# Side-chain choices in a minibinder against PhnN

The starting design was a helical minibinder of 87 residues, modelled against ribose 1,5-bisphosphate phosphokinase PhnN from Pseudomonadota. All structures and outcomes described here were predicted by computation and have not been tested in the laboratory.

Target sequence: MSDGRLIFLVGPSGAGKDSVLARLRALSRPADRLLVAHRYITRPADAGGENHVALSEHEFLQRRDAGCFALHWQSHGLHYGIGREIDLWLSQGLSVVVNGSRAHAANLAETCPHAEVVEVTAAEATIRQRLLARGREDAAAVEARLARNRKLADCPASLRILNEGSLDEAALALLAWARRAPQPTCQD

Starting binder sequence: GLRKKLAKLPKEELLEVEKKFGRSFRGALYEAIDELSDEEFRKLPREEILSVFDDALDRMEDNKYPNLKEVEEKVEKYVEEYLKKNS

Predicted complex (target, then binder):
Amino acid sequence: MSDGRLIFLVGPSGAGKDSVLARLRALSRPADRLLVAHRYITRPADAGGENHVALSEHEFLQRRDAGCFALHWQSHGLHYGIGREIDLWLSQGLSVVVNGSRAHAANLAETCPHAEVVEVTAAEATIRQRLLARGREDAAAVEARLARNRKLADCPASLRILNEGSLDEAALALLAWARRAPQPTCQD
Amino acid sequence: GLRKKLAKLPKEELLEVEKKFGRSFRGALYEAIDELSDEEFRKLPREEILSVFDDALDRMEDNKYPNLKEVEEKVEKYVEEYLKKNS
């Protein structure tokens, strides 16, 4: 059985990466042979945002030191981990999507060289329109957010998903792309 | 409110707010800056650092974080003390 694909999902502010990931979780079926890994994070589970596995710093470090994470990193005073359960899932031919970031993609070549980076993005004009329609930021604040996005270095990506239409379209595009992993054939 | 008070801070003090109160914003701040390393974040111009706080507050409001009022009160107090010292 060939290994599944490890997919590291990234995307700039306002492009909707977390929303696409949430829709992917909702739309995937057992036949898709795809799982979204939960991140282990040293922040409270009730904080909103992603559905993560909350650990105290003590418990996180204990698991880290015992080799329980396939990937782990620190960012802005928090610890993040992806559990070694993904190794088993991949070896059984299940593909795994990880909520990632461009900042951590640079370390993947050393720790997970087979990981494929997928970027959720949108045209700058689309992001501007979405932010202005929300009405919480004035035009200057929106332009500062767009200026921040422009400073993100181009991230080499195996796929770029343009989240311009419905959220479902973007999620299904990611799902369809992930399904293209070949199934083992026993002919020959 | 907090957005307007943060807008009065120089860059160094916005970075200090992140350092002292980042965990009080819970996941909202970290999701807002997730694409940047710590070094990249610190190198941003003032207005772009401020946009991270705007993004984090948007996330807290959109997802109805139960601690939003507590964070606003705590950080506003810190900002007010800074502004009095530098008046």

The binder's fifth helix presented acidic side chains, including E48, D55, D58 and D62, to a basic surface formed by target R134, R136, R145, R148 and K151. Binder Y30, I33, D38 and F41 gathered around target H76, while binder R26 and Y65 reached the target loop containing A47. Each mutant was made from, and compared with, the best design so far, called the parent. All mutations were in the binder.

## 1. R59->Y

The R59->Y mutant ranked far lower than the parent. In the fifth helix, R59 had formed a salt bridge with target D18; with tyrosine there, the binder could not be placed reliably. A neutral ring was probably a poor substitute for a flexible, positive side chain facing a carboxylate.

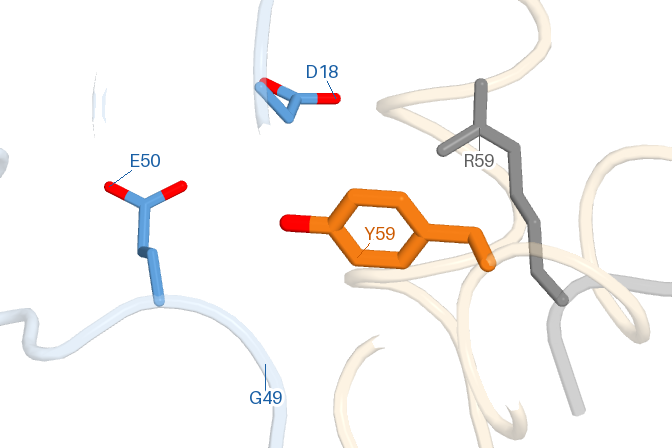
R59->Y near target D18, G49 and E50, with the old side chain in gray, the new one in orange and target residues in blue. Here and below, any dashes link polar atoms that lie close in one sampled model; the description keeps to bonds found in a majority of the models.

## 2. E31->Y

E31->Y lowered the ranking sharply. This third-helix glutamate had paired with target R43, although it also lay near the like charges of target D18 and E50. The mutant had no dependable binding position, suggesting that the lost salt bridge or added bulk outweighed any relief from repulsion.

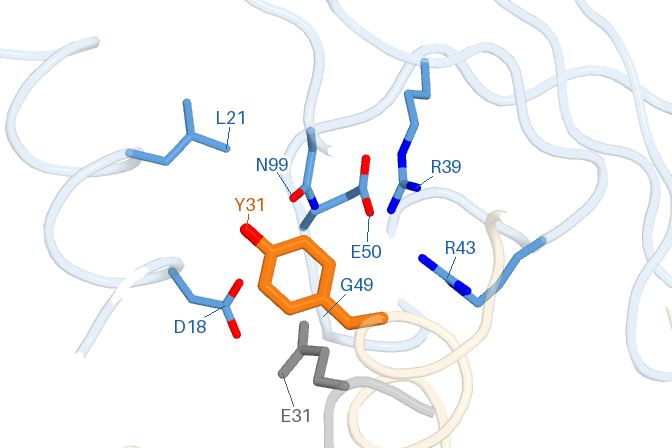
E31->Y among target residues including D18, R39, R43 and E50.

## 3. F41->D

With F41->D, the design ranked lower. The fourth-helix phenylalanine had rested against target H76, whereas aspartate made no consistent contact. The binder shifted, and its L36 and D38 lost hydrogen bonds to H76. The ring may therefore have helped organize its neighbours around the histidine.

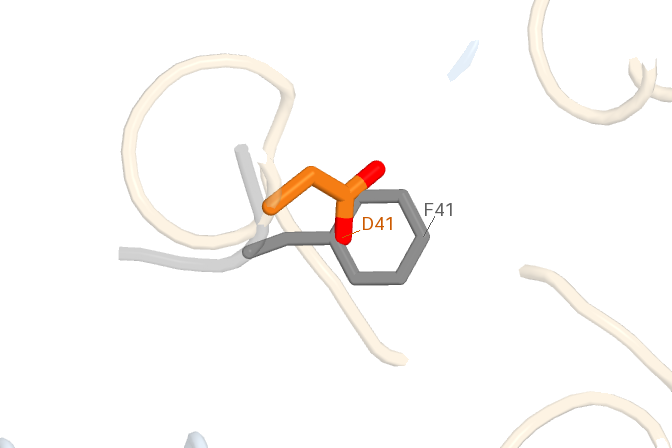
F41->D with the old binder laid onto the new pose and no target residue close enough to draw.

## 4. D55->G and Y65->E

Together, D55->G and Y65->E ranked far lower. D55, in the fifth helix, had hydrogen-bonded to target S13 and formed salt bridges with target R145 and R148. The loop residue Y65 had covered target A47 and G48. No reliable complex emerged. Glycine removed a charge and can loosen a helix, while glutamate removed an aromatic surface, so either could have been responsible.

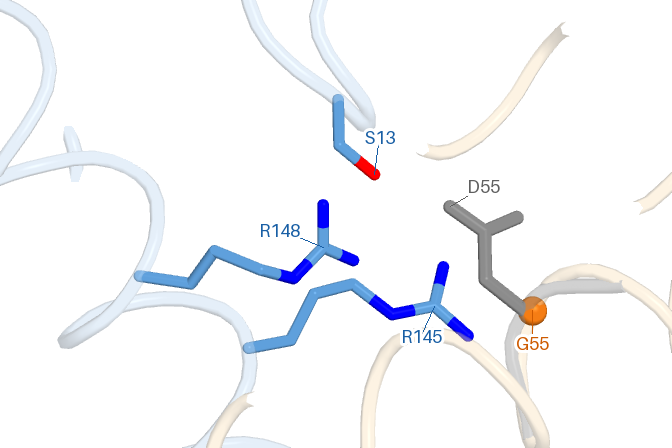
D55->G beside target S13, R145 and R148, with the mutant laid onto the parent's pose.

## 5. V52->T

The ranking fell steeply with V52->T. Valine in the fifth helix had lain against target R148, and the mutant's placement was uncertain. Threonine is similar in size but exchanges a methyl group for a hydroxyl, which suggests that this site needed a nonpolar surface against the arginine.

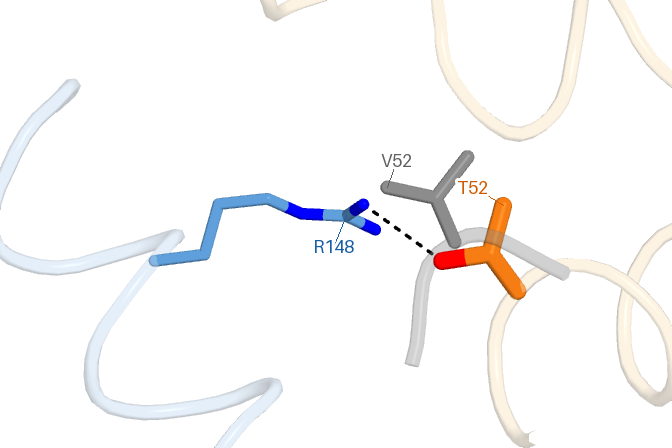
V52->T next to target R148.

## 6. Y30->N

Y30->N ranked lower than the parent. From the third helix, tyrosine had touched target H76 and L78, but asparagine kept only the L78 contact. The small amide probably could not span the surface that the ring had covered.

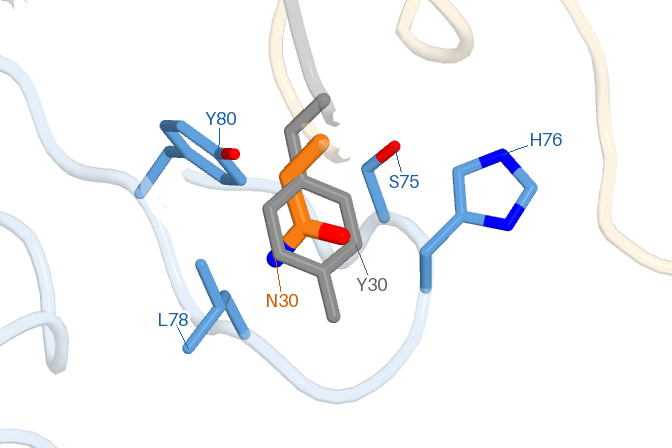
Y30->N with target S75, H76, L78 and Y80.

## 7. Y30->E

At the same position, Y30->E also ranked lower. Glutamate gave up target H76 and L78 for a salt bridge with target R43 and a hydrogen bond and packing with target Y80. Meanwhile, binder E31 lost its own bridge to R43. The new polar contacts apparently did not compensate for the ring.

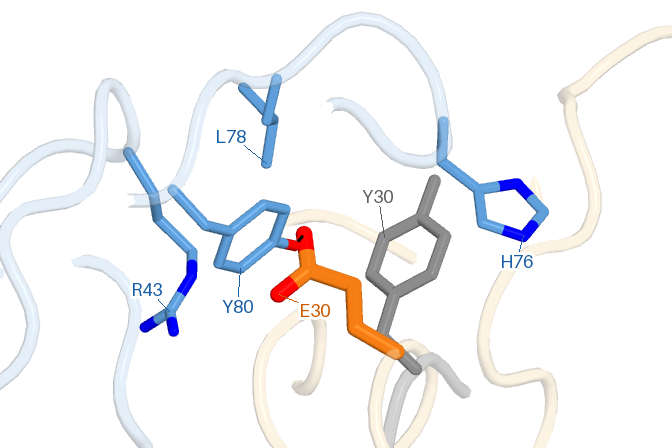
Y30->E with target R43, H76, L78 and Y80.

## 8. R23->K

R23->K ranked higher, and this mutant became the parent. The second-helix arginine had only grazed target T42, G77 and L78, and lysine made no lasting contact. Elsewhere, binder L57 met target R136, and binder D58 and E61 gained packing and a salt bridge, respectively, with target R134. Hydrogen bonds to target S101 and the H76 backbone were lost. Any benefit was probably indirect.

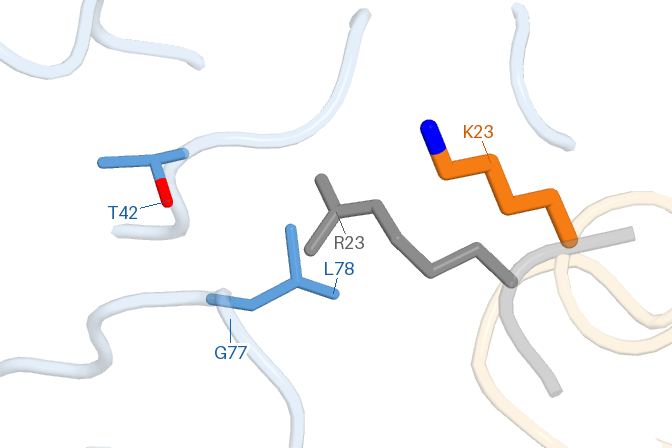
R23->K near target T42, G77 and L78.

## 9. D54->I

The D54->I mutant ranked much lower. Aspartate in the fifth helix had sat against target E137 despite their like charges. Isoleucine kept that contact without the repulsion, so the local chemistry did not explain the result. Binder L57 and E61 did, however, lose their respective contacts with target R136 and R134, which may have mattered.

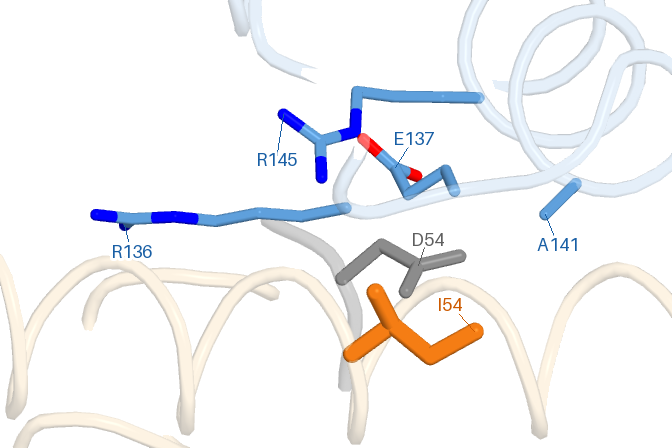
D54->I with target R136, E137, A141 and R145.

## 10. S51->H

Introducing S51->H gave a far lower ranking. The small fifth-helix serine had fitted against target R145, and with histidine no convincing arrangement of the two proteins was found. There was probably too little room for an imidazole ring beside the target helix.

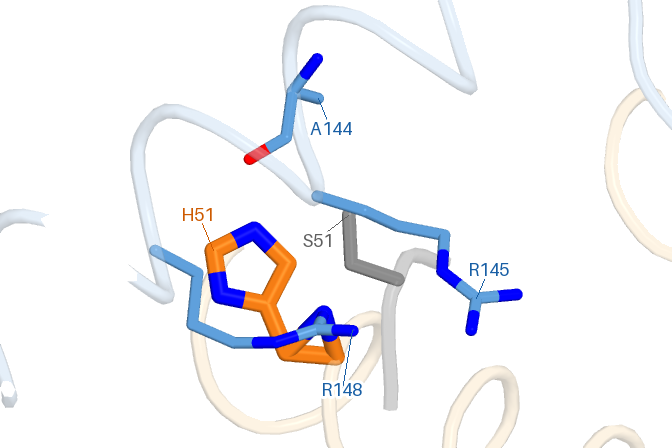
S51->H beside target A144, R145 and R148.

## 11. G27->W and A32->Y

The double mutant G27->W and A32->Y ranked far below the parent. In the third helix, G27 had made only glancing contact with target R43, as had A32 with target R148. The mutant could not be positioned with confidence. Crowding by the large rings was plausible, although neither mutation was tested alone.

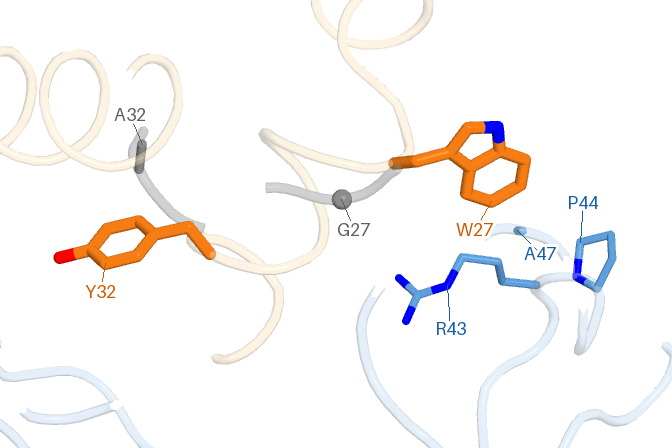
G27->W and A32->Y with target R43, P44 and A47.

## 12. R26->G

R26->G ranked higher and was carried forward with R23->K. The loop arginine had leaned on target A47 and hydrogen-bonded to its backbone. Glycine merely brushed target R43 and D46, but neighbouring binder G27 gained a backbone hydrogen bond to D46. A smaller, more flexible residue may have let the main chain settle, even though some contacts with target R134 and R136 disappeared.

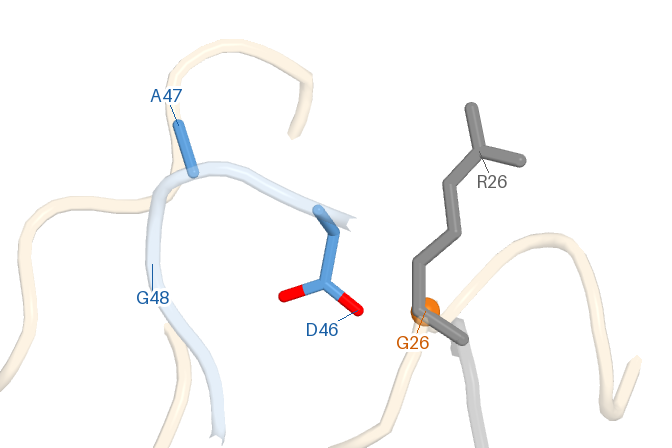
R26->G beside target D46, A47 and G48.

## 13. E47->M and D58->W

Combining E47->M with D58->W sent the ranking much lower. Both lay in the fifth helix. Binder E47 had scarcely reached target A144, and methionine found no stable partner. D58 had formed salt bridges with target R134, R136 and R145, whereas tryptophan simply lay against R134. Losing those bridges was the likelier cause, though the mutations were not separated.

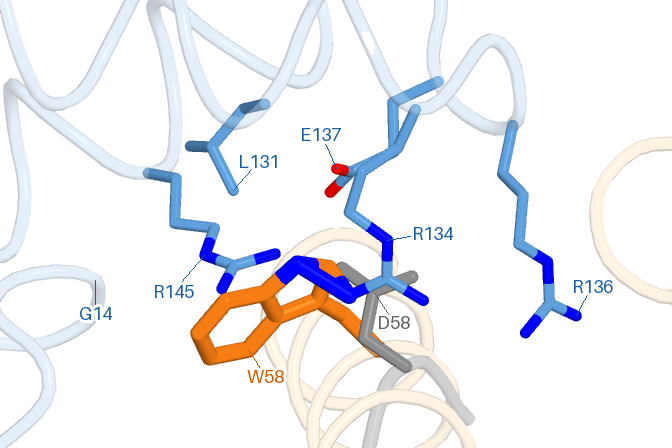
D58->W among target residues including R134, R136, E137 and R145.

## 14. D55->L

D55->L ranked far lower. Leucine preserved the packing against target R145 but lost the hydrogen bond to target S13 and the salt bridge to target R148. Binder E31 also lost a bridge to target R39. Consistent with the earlier double mutant carrying glycine here, the site appeared to need the carboxylate itself.

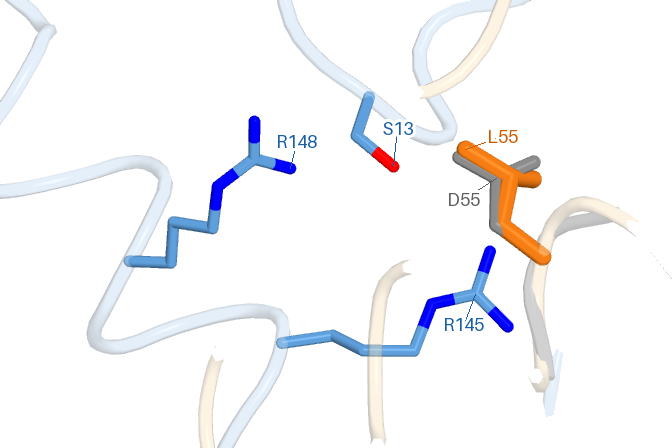
D55->L with target S13, R145 and R148.

## 15. D38->H

D38->H left the ranking essentially unchanged, and the parent was retained. The fourth-helix aspartate had touched target H76 and hydrogen-bonded to both its side chain and its backbone. Histidine kept just the side-chain bond, which may have been sufficient here.

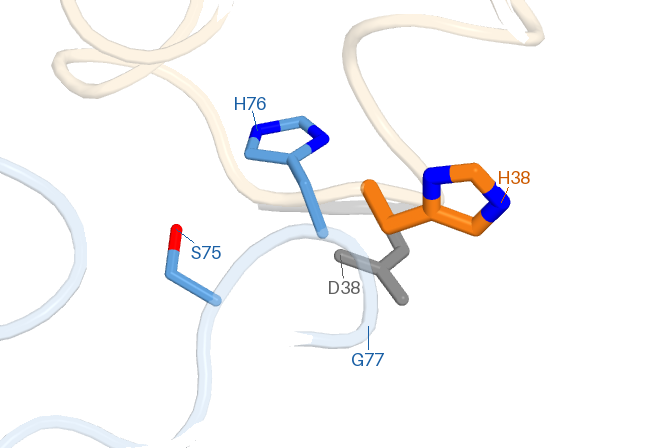
D38->H beside target S75, H76 and G77.

## 16. E35->D and D54->P

The mutant carrying E35->D and D54->P ranked higher and became the parent. At loop position 35, the shorter aspartate lost a salt bridge to target K17 and contact with target S101, but still touched target R102 and L152 and hydrogen-bonded to the R102 backbone. Proline at 54 removed the like charge beside target E137 and rested against both E137 and R136, while binder L57 regained target R136. Isoleucine had also removed that charge, so charge relief alone seemed an insufficient explanation. Neither mutation could be credited separately.

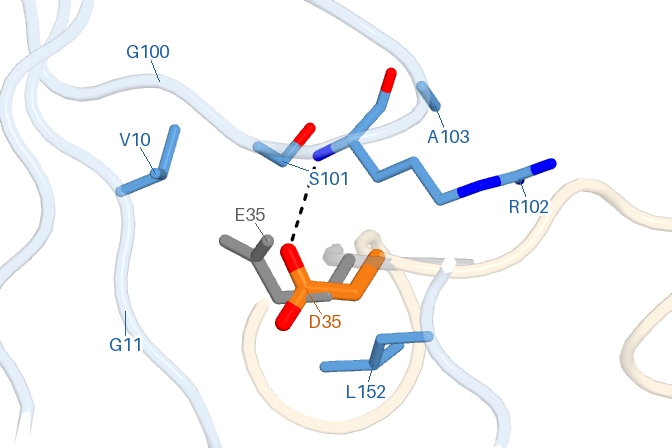
E35->D among target residues including S101, R102 and L152.

## 17. D35->F

With D35->F, the ranking was lower. Phenylalanine left target R102 and L152 for a patch of target W73, S75, Y80, S101 and H104. The hydrogen bond to the R102 backbone disappeared, as did the backbone bond between binder I33 and target H76. The new packing seemingly did not repay these losses.

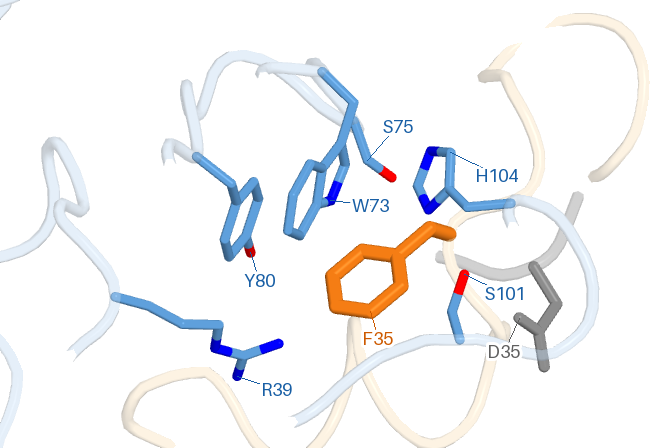
D35->F with target R39, W73, S75, Y80, S101 and H104, the old binder laid onto the new pose.

## 18. E48->F

E48->F ranked far lower than the parent. Like the fifth-helix glutamate it replaced, phenylalanine lay against target A147, R148 and K151, but it could not form the salt bridge to K151. Binder I33 and D34 also lost hydrogen bonds to target H76 and S75, respectively. Covering this basic patch without matching its charge was apparently not enough.

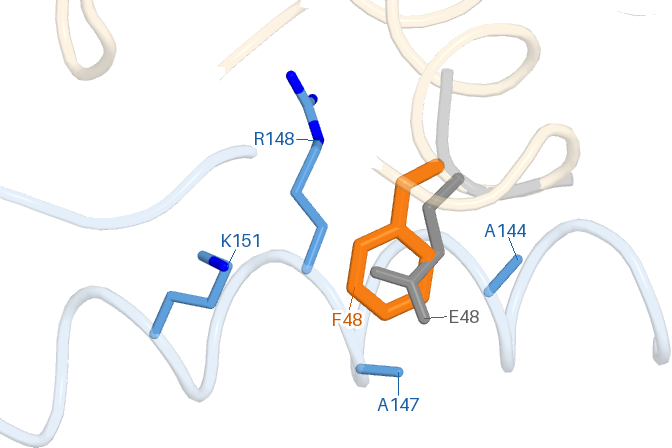
E48->F beside target A144, A147, R148 and K151.

## The resulting design

The best design was mutant 16, which carried R23->K, R26->G, E35->D and D54->P. It ranked far higher than the starting design, and its interface was predicted with confidence.

Final binder sequence: GLRKKLAKLPKEELLEVEKKFGKSFGGALYEAIDDLSDEEFRKLPREEILSVFPDALDRMEDNKYPNLKEVEEKVEKYVEEYLKKNS

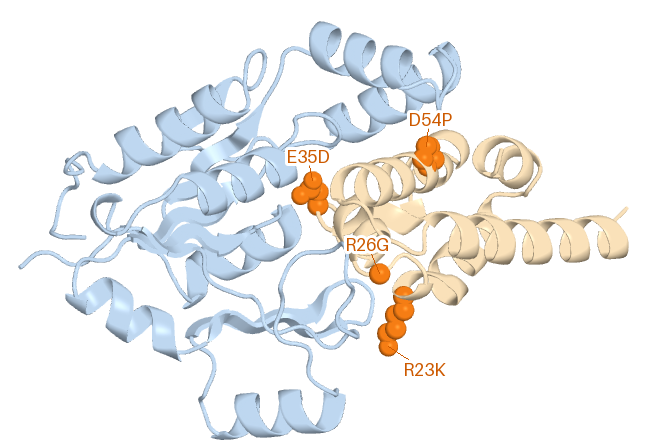
The whole final complex, with the target in pale blue, the binder in pale orange and side chains that differ from the start as orange spheres.

## What PhnN wants from a binder

The predictions favored acidic side chains along the binder's fifth helix: E48 facing target K151, D55 facing target S13, R145 and R148, and probably D58 facing target R134, R136 and R145. Between them, they favored a small residue at binder position 51 and a nonpolar one at 52. Binder R59, opposite target D18, and binder E31, near target R39 and R43, were both strongly preferred to tyrosine.

Around target H76 and L78, the predictions favored aromatic rings at binder positions 30 and 41, while position 38 accepted either aspartate or histidine as a hydrogen-bonding partner. They also favored lysine at binder position 23, glycine at 26, and aspartate at 35 in combination with proline at 54.

The changes to avoid, by these predictions, were replacing a salt-bridging residue with a hydrophobic or aromatic one, making a packing residue more polar, putting isoleucine at binder position 54, and introducing rings at 51 or at 27 and 32 together.